Minibinder substitutions against a clostridial peptidase C39-like protein

A tyrosine stood out on one helix of the target, a peptidase C39-like domain-containing protein from Clostridia, with its ring bordering a hydrophobic patch and an arginine one turn away. All structures and outcomes here were computed, and none was checked by experiment.

Target sequence: MRDGGCGAIAACESCIYFARTNGIKNLYPHQSQEISWKEYHDFAYVMKHYLCPRPNGIDTLELFMEGFGEYLADAHDDRLQMEAFHGTHTYEEAVEAVCRQIDNACLIPYLMLKHKNEKGPLEDYIWHWFILAGYEKKEDDLLVKAISYGEHKWFSLKEMWDTGYDKKGGMILYHI

Starting binder, 79 residues: MSEELKELIKEFFGLDDKPNEIELETATIFFEVGYETPIKEAKEDGLTIEEAIEYLKKKNPKVSLSDERLKRLIEYYYN

The binder met the target mainly through its second helix, which ran from that tyrosine, Tyr17, past Arg20 to the target loop at Glu34 to Ser36. Each variant was built on and compared with the template, meaning the best design so far. Substitutions always refer to the binder.

The first variant combined A27F, E36L and V63F, at positions that had no stable target contact. Incorporating them was predicted to boost affinity, and the variant became the template. Phe27 lay against target Ile147, Gly150 and His152, Leu36 reached target Glu34, and Phe63 found no lasting partner. The added buried surface probably outweighed a lost salt bridge between binder Glu25 and target Arg20, though no single substitution could be credited.

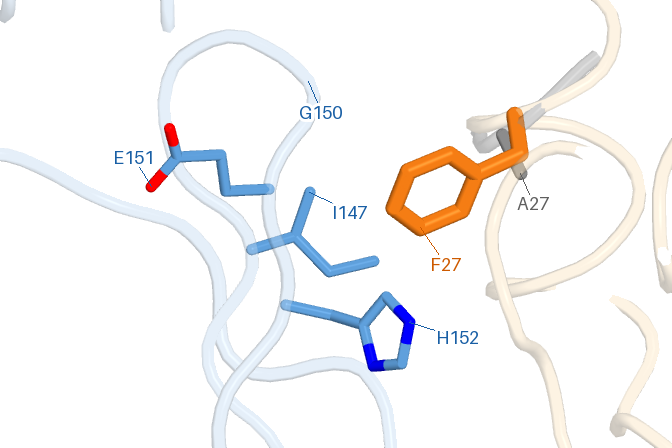
A27F beside target Ile147, Gly150, Glu151 and His152, with the old side chain gray, the new one orange and target residues blue. Only one of the repeated predictions is pictured each time, with dashes for its possible hydrogen bonds; the text counts only contacts that most of the models share.

E21K and E23D changed the start of the second helix, where Glu21 touched target Thr21 and Glu23 formed a salt bridge with target Lys145. Against the template, this variant lost heavily on predicted affinity. Lys21 met target Asp103, while Asp23 held no contact. Aspartate keeps the charge but is one carbon shorter, and may have fallen short of the lysine.

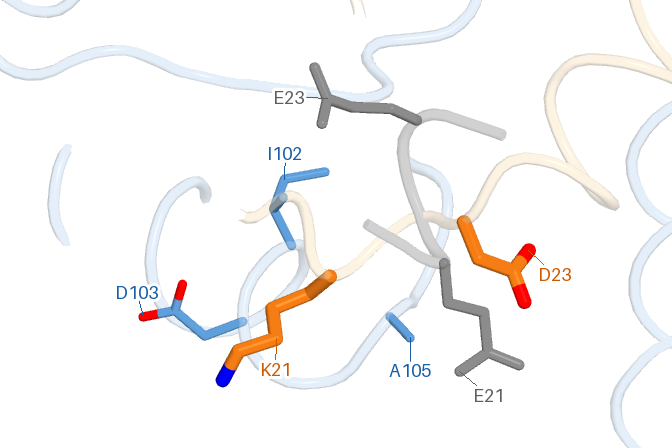
E23D and E21K near target Ile102, Asp103 and Ala105, with the old binder overlaid on the new pose.

Next came I22L, F27T and P38A. Ile22 sat among target Tyr17, Ile102, Ala105, Cys106, Leu107 and Ala133, Phe27 covered the surface by target His152, and Pro38 had no partner. The variant performed far worse than the template in the prediction. No reliable pose emerged, so contacts could not explain the result, but altering two hydrophobic anchors at once was a plausible cause.

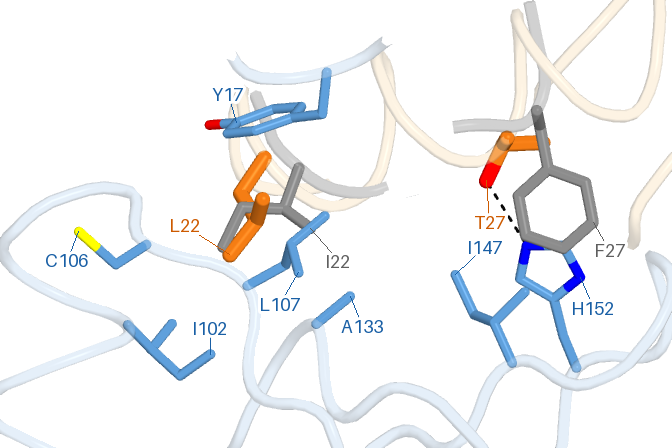
I22L and F27T with target Tyr17, Ile102, Leu107, Ile147 and His152.

F30L, E32K and P38R were tried together. Phe30 rested on target Glu13, Ile147 and Gly150, and Pro38 was free. Glu32 paired with target Arg20, touched Glu34 and hydrogen-bonded to the Ile35 backbone. The target was expected to find this variant a much looser partner. Leu30 only grazed the surface, Lys32 merely leaned on target Ile35, and Arg38 engaged nothing. Both the lost ring and the charge reversal beside an arginine may have hurt.

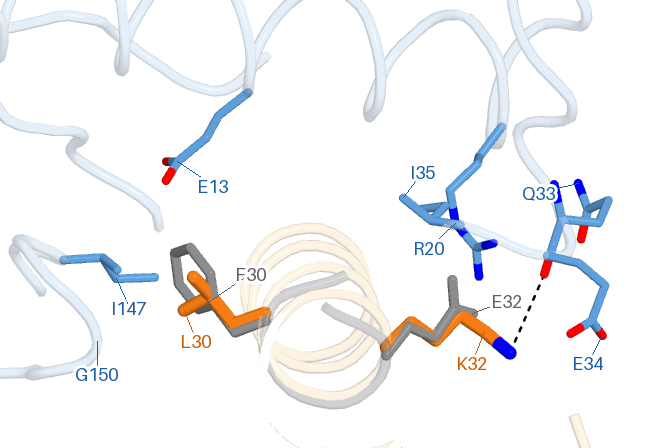
E32K and F30L with target Glu13, Arg20, Glu34, Ile35 and Gly150.

E32I and N60R replaced the same glutamate partner of target Arg20 and a loop asparagine without stable contacts. The model suggested that they greatly hindered recognition of the target. Ile32 touched target Ile35, and Arg60 stayed unengaged. A hydrocarbon side chain can supply neither the salt bridge nor the hydrogen bond, which likely mattered.

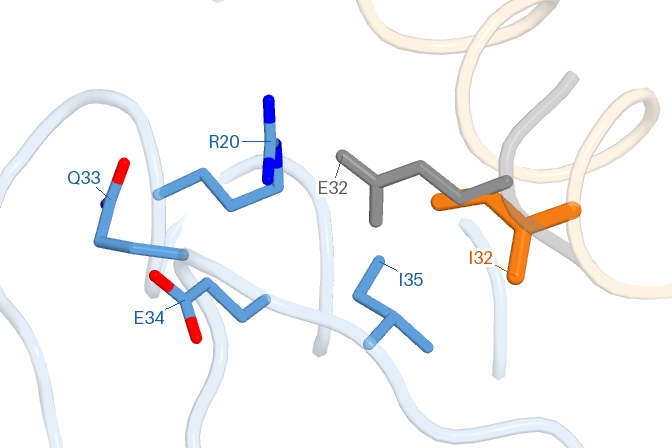
E32I with target Arg20, Gln33, Glu34 and Ile35.

I22L, E23R and S64N changed the isoleucine in the hydrophobic patch, the partner of target Lys145 and a free loop serine. Incorporating them was predicted to reduce affinity sharply. The binder shifted, with Leu22 still in the patch, Arg23 unpaired and Asn64 brushing target Glu151. Placing a positive charge near the lysine was a likely cost, although leucine's different branching may have contributed.

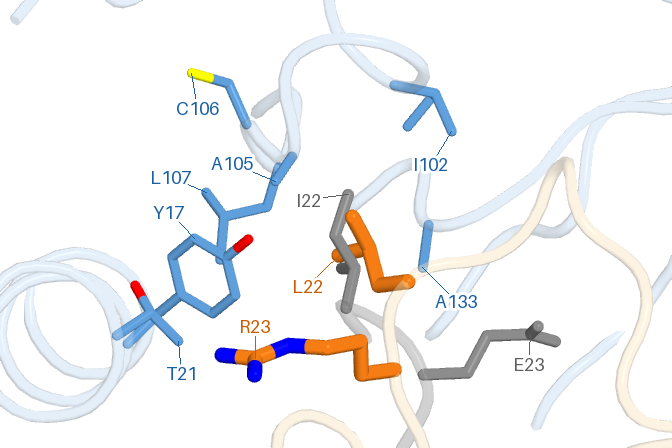
I22L and E23R with target Tyr17, Ile102, Leu107 and Ala133.

E25F replaced a glutamate lying on target Tyr17 and Thr21, while F27A and L36E restored the starting residues at positions facing target His152 and Glu34. This variant lost to the template by a wide margin on computed affinity. It could not be placed with confidence, leaving no contacts to interpret. Giving up the earlier packing while adding a bulky ring elsewhere may have been too disruptive.

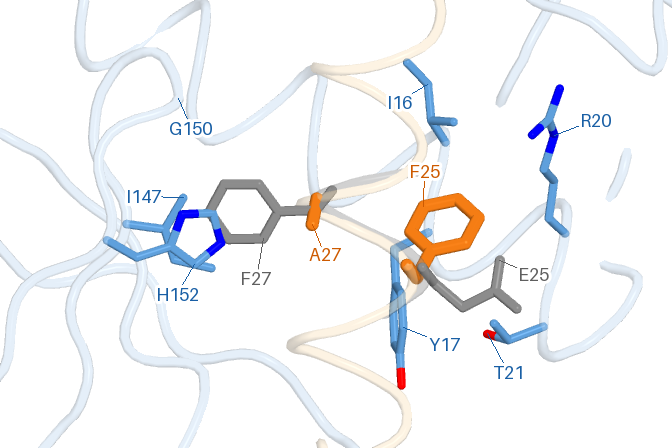
E25F and F27A with target Tyr17, Arg20, Thr21, Ile147 and His152.

I22F and E32Y put aromatic rings in place of the isoleucine in the hydrophobic patch and the glutamate paired with target Arg20. As modelled, the variant performed far worse than the template. Its pose was uncertain, so crowding in the patch and loss of the charge pair remained only possible explanations.

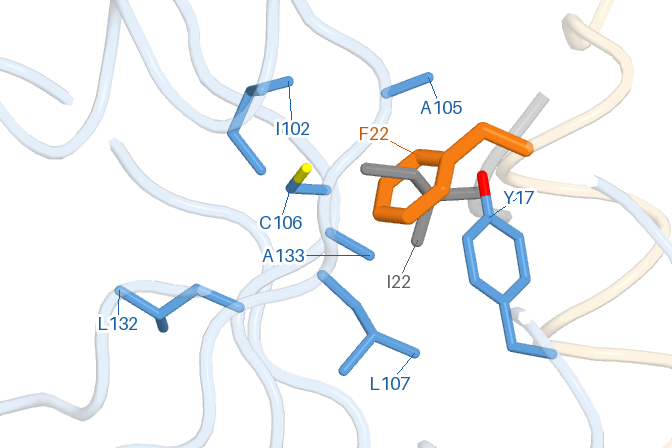
I22F with target Tyr17, Ile102, Cys106, Leu107 and Ala133.

D16L, F27Y and I29Y followed. Asp16 formed a salt bridge with target Lys145, Phe27 covered target Ile147, Gly150 and His152, and Ile29 touched target Ile16. The target was predicted to find this a far looser partner. Tyr27 nevertheless kept the ring's contacts and hydrogen-bonded to His152, and Tyr29 spread onto target Arg20, Ile35 and Tyr40 and bonded to target Tyr28. Leu16 only skimmed target Trp154, while binder Gly14 and Leu15 let go of His152. Loosening that loop may have cost more than the tyrosines added.

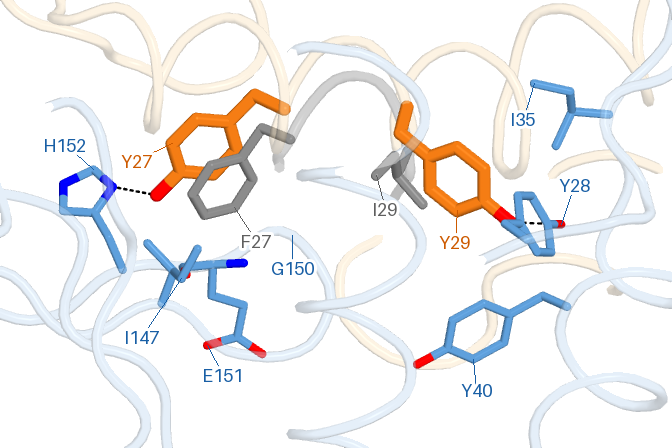
I29Y and F27Y with target Tyr28, Ile35, Tyr40, Ile147 and His152.

I22M, E32N and V33P altered the residue in the hydrophobic patch, the partner of target Arg20, and a valine nestled against target Ile35, Trp37 and Tyr40. The model suggested that recognition was severely hindered. It offered no dependable pose to show why, but proline lacks a backbone amide hydrogen and could have distorted the interface helix.

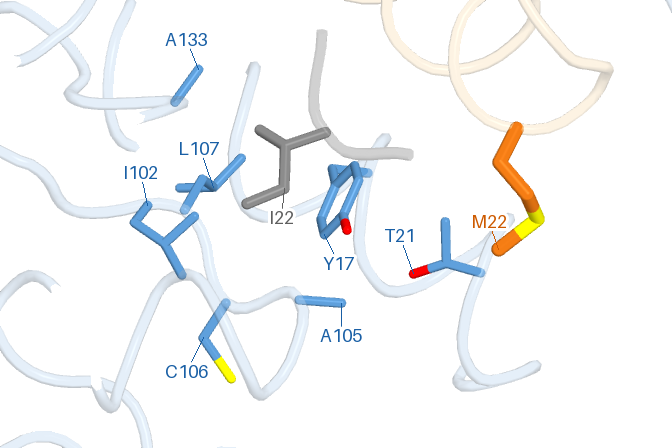
I22M with target Tyr17, Ile102, Leu107 and Ala133, the variant overlaid on the earlier design's pose.

E25T, F27A and V33A shortened side chains that lay against target Tyr17, His152 and Trp37, respectively, among other neighbours. Incorporating them was predicted to reduce affinity. Thr25 touched target Tyr17, Arg20 and Thr21, and the Ala33 backbone hydrogen-bonded to target Ile35 and Trp37, but Ala27 scarcely reached His152. Binder Phe13 and Gly14 also lost their bonds to that histidine, making the missing ring the likeliest cause.

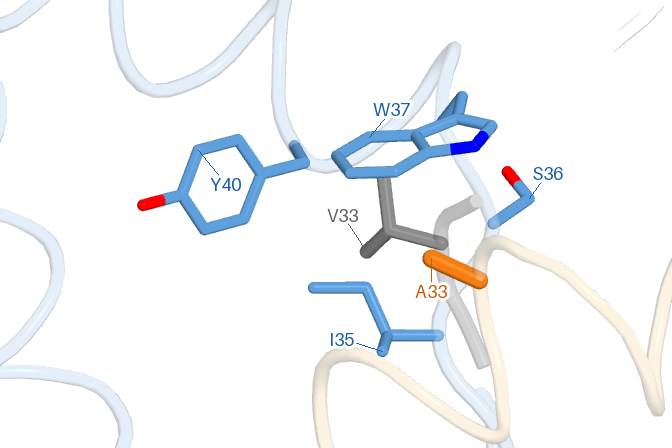
V33A with target Ile35, Ser36, Trp37 and Tyr40.

E21M, F30V and E32L replaced the glutamate on target Thr21, the ring on target Glu13, Ile147 and Gly150, and the glutamate bridging to target Arg20. Against the template, the variant lost badly on predicted affinity. Met21 still touched Thr21, Val30 kept only Gly150, and Leu32 rested on target Ile35 without polar bonds. As with F30L and E32K, several binder contacts with target Glu34 vanished, suggesting a poorer fit along that loop.

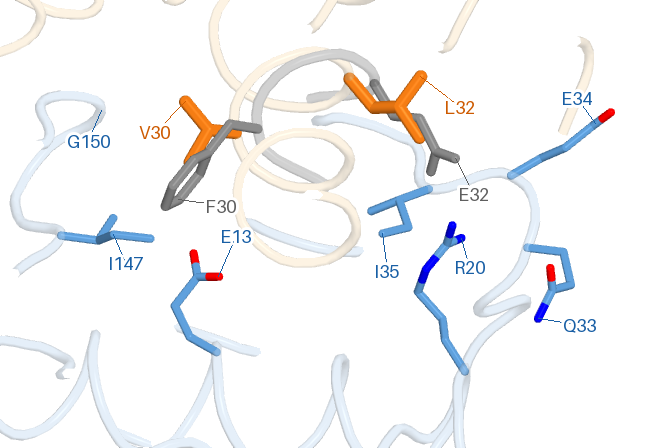
E32L and F30V with target Glu13, Arg20, Glu34, Ile35 and Gly150.

F13V, F27R and K59W came next. Phe13 bonded through its backbone to target His152, Phe27 covered that histidine along with target Ile147 and Gly150, and Lys59 in the third helix lay on target Trp37. In the calculation, this variant performed worse than the template. Val13 had no stable contact, while Trp59 stayed on Trp37. Arg27 touched His152 and bonded to the Gly150 backbone but left Ile147, so a polar bond apparently did not make up for the lost nonpolar contact.

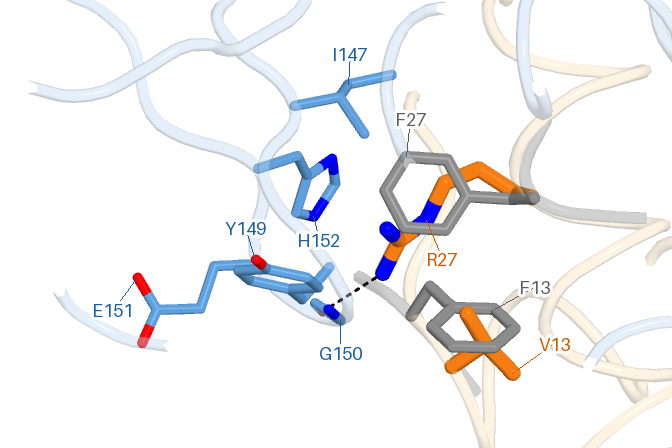
F27R and F13V with target Ile147, Tyr149, Gly150 and His152.

F13Y added a hydroxyl to the residue whose backbone bonded to target His152, and G34H replaced a glycine with no stable contact. The target was expected to find this variant a tighter partner, and it became the template. Tyr13 kept the backbone bond, and His34 lightly touched target Trp37 and His41. Contacts elsewhere were both gained and lost, giving no clear explanation. Replacing a flexible glycine may have steadied the helix.

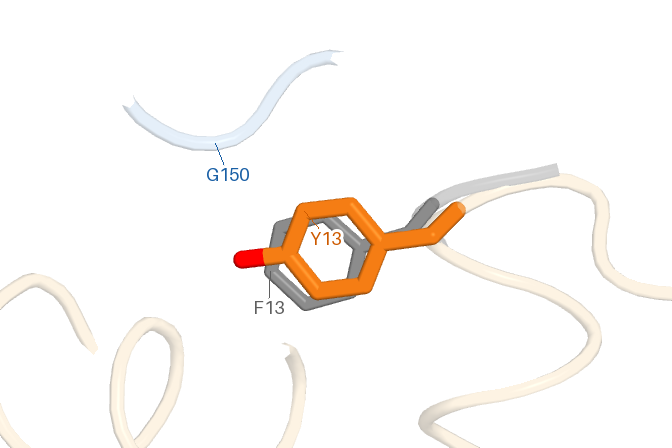
F13Y near target Gly150.

I22W, L36I and N60H changed the isoleucine in the hydrophobic patch, the leucine on target Glu34 and an asparagine that now grazed target Trp37. The model suggested that they hindered recognition. The binder moved, with Trp22 retaining only target Ala105, Ile36 losing contact and His60 just reaching target Tyr149. Tryptophan was probably too large for the space that isoleucine had filled.

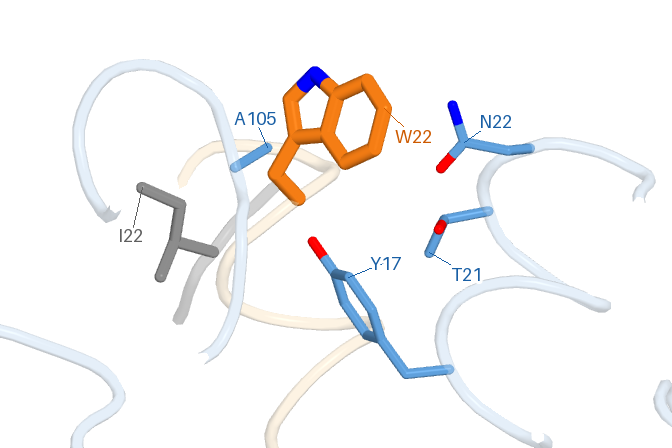
I22W with target Tyr17, Thr21, Asn22 and Ala105, the old binder overlaid on the new pose.

N20T, T26L and V33A were made together. Asn20 hydrogen-bonded to the backbone of target Ala133, Thr26 touched target Ile147, and Val33 sat against target Ile35, Trp37 and Tyr40. Incorporating them was predicted to boost affinity, and all three were kept. Thr20 preserved the hydrogen bond, and Leu26 spanned target Tyr17, Leu107, Ile131 and Ile147. Ala33 touched Tyr40 and made backbone-to-backbone bonds with Ile35 and Trp37. Leucine plausibly filled hydrophobic space beyond threonine's reach. Since V33A had also appeared in a losing variant, its own contribution remained unclear.

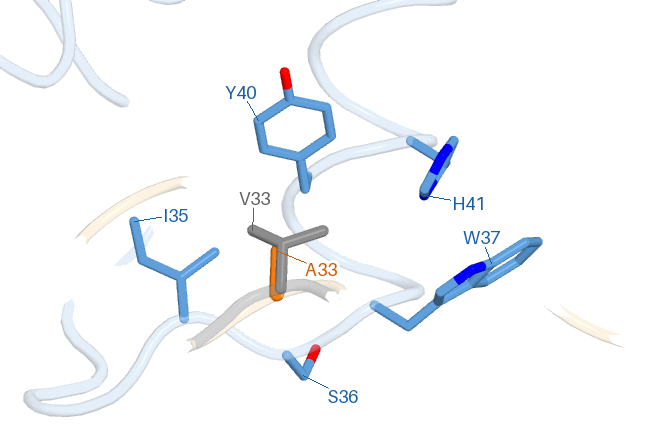
V33A with target Ile35, Ser36, Trp37, Tyr40 and His41.

That variant was the best overall and was predicted to be far better than the starting binder. It carried F13Y, N20T, T26L, A27F, V33A, G34H, E36L and V63F.

Final sequence: MSEELKELIKEFYGLDDKPTEIELELFTIFFEAHYLTPIKEAKEDGLTIEEAIEYLKKKNPKFSLSDERLKRLIEYYYN

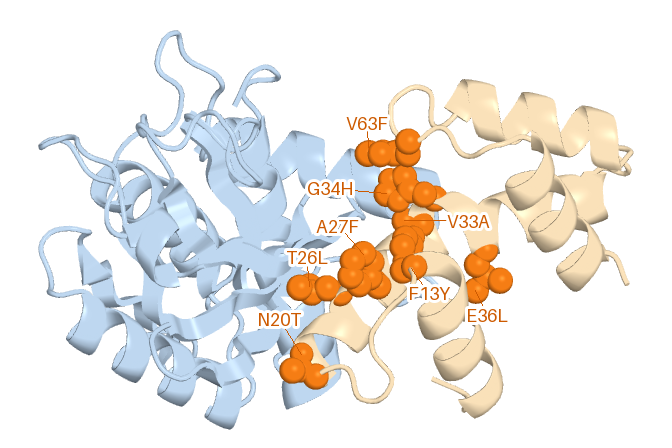
The whole final complex, with the target pale blue, the binder pale orange and side chains that differ from the start as orange spheres.

For this target, the predictions favored a helix with a closely fitted hydrophobic face. That meant isoleucine at binder position 22 and leucine at 26 against target Tyr17 and Leu107, isoleucine at 29 on target Ile16, and phenylalanines at 27 and 30 over the target stretch from Ile147 to His152. Around this core they favored acidic side chains, with binder Asp16 and Glu23 facing target Lys145 and binder Glu25 and Glu32 facing target Arg20. Farther along, binder position 33 accepted valine or alanine beside target Trp37, while binder Leu36, Thr37 and Lys40 engaged target Glu34.

Because substitutions always came in groups, the lessons for single positions are inferences. Within that limit, the predictions argued against replacing the binder's Ile22, trading its rings at 27 or 30 for smaller or charged side chains, giving up glutamate at 23 or 32, or putting proline at 33.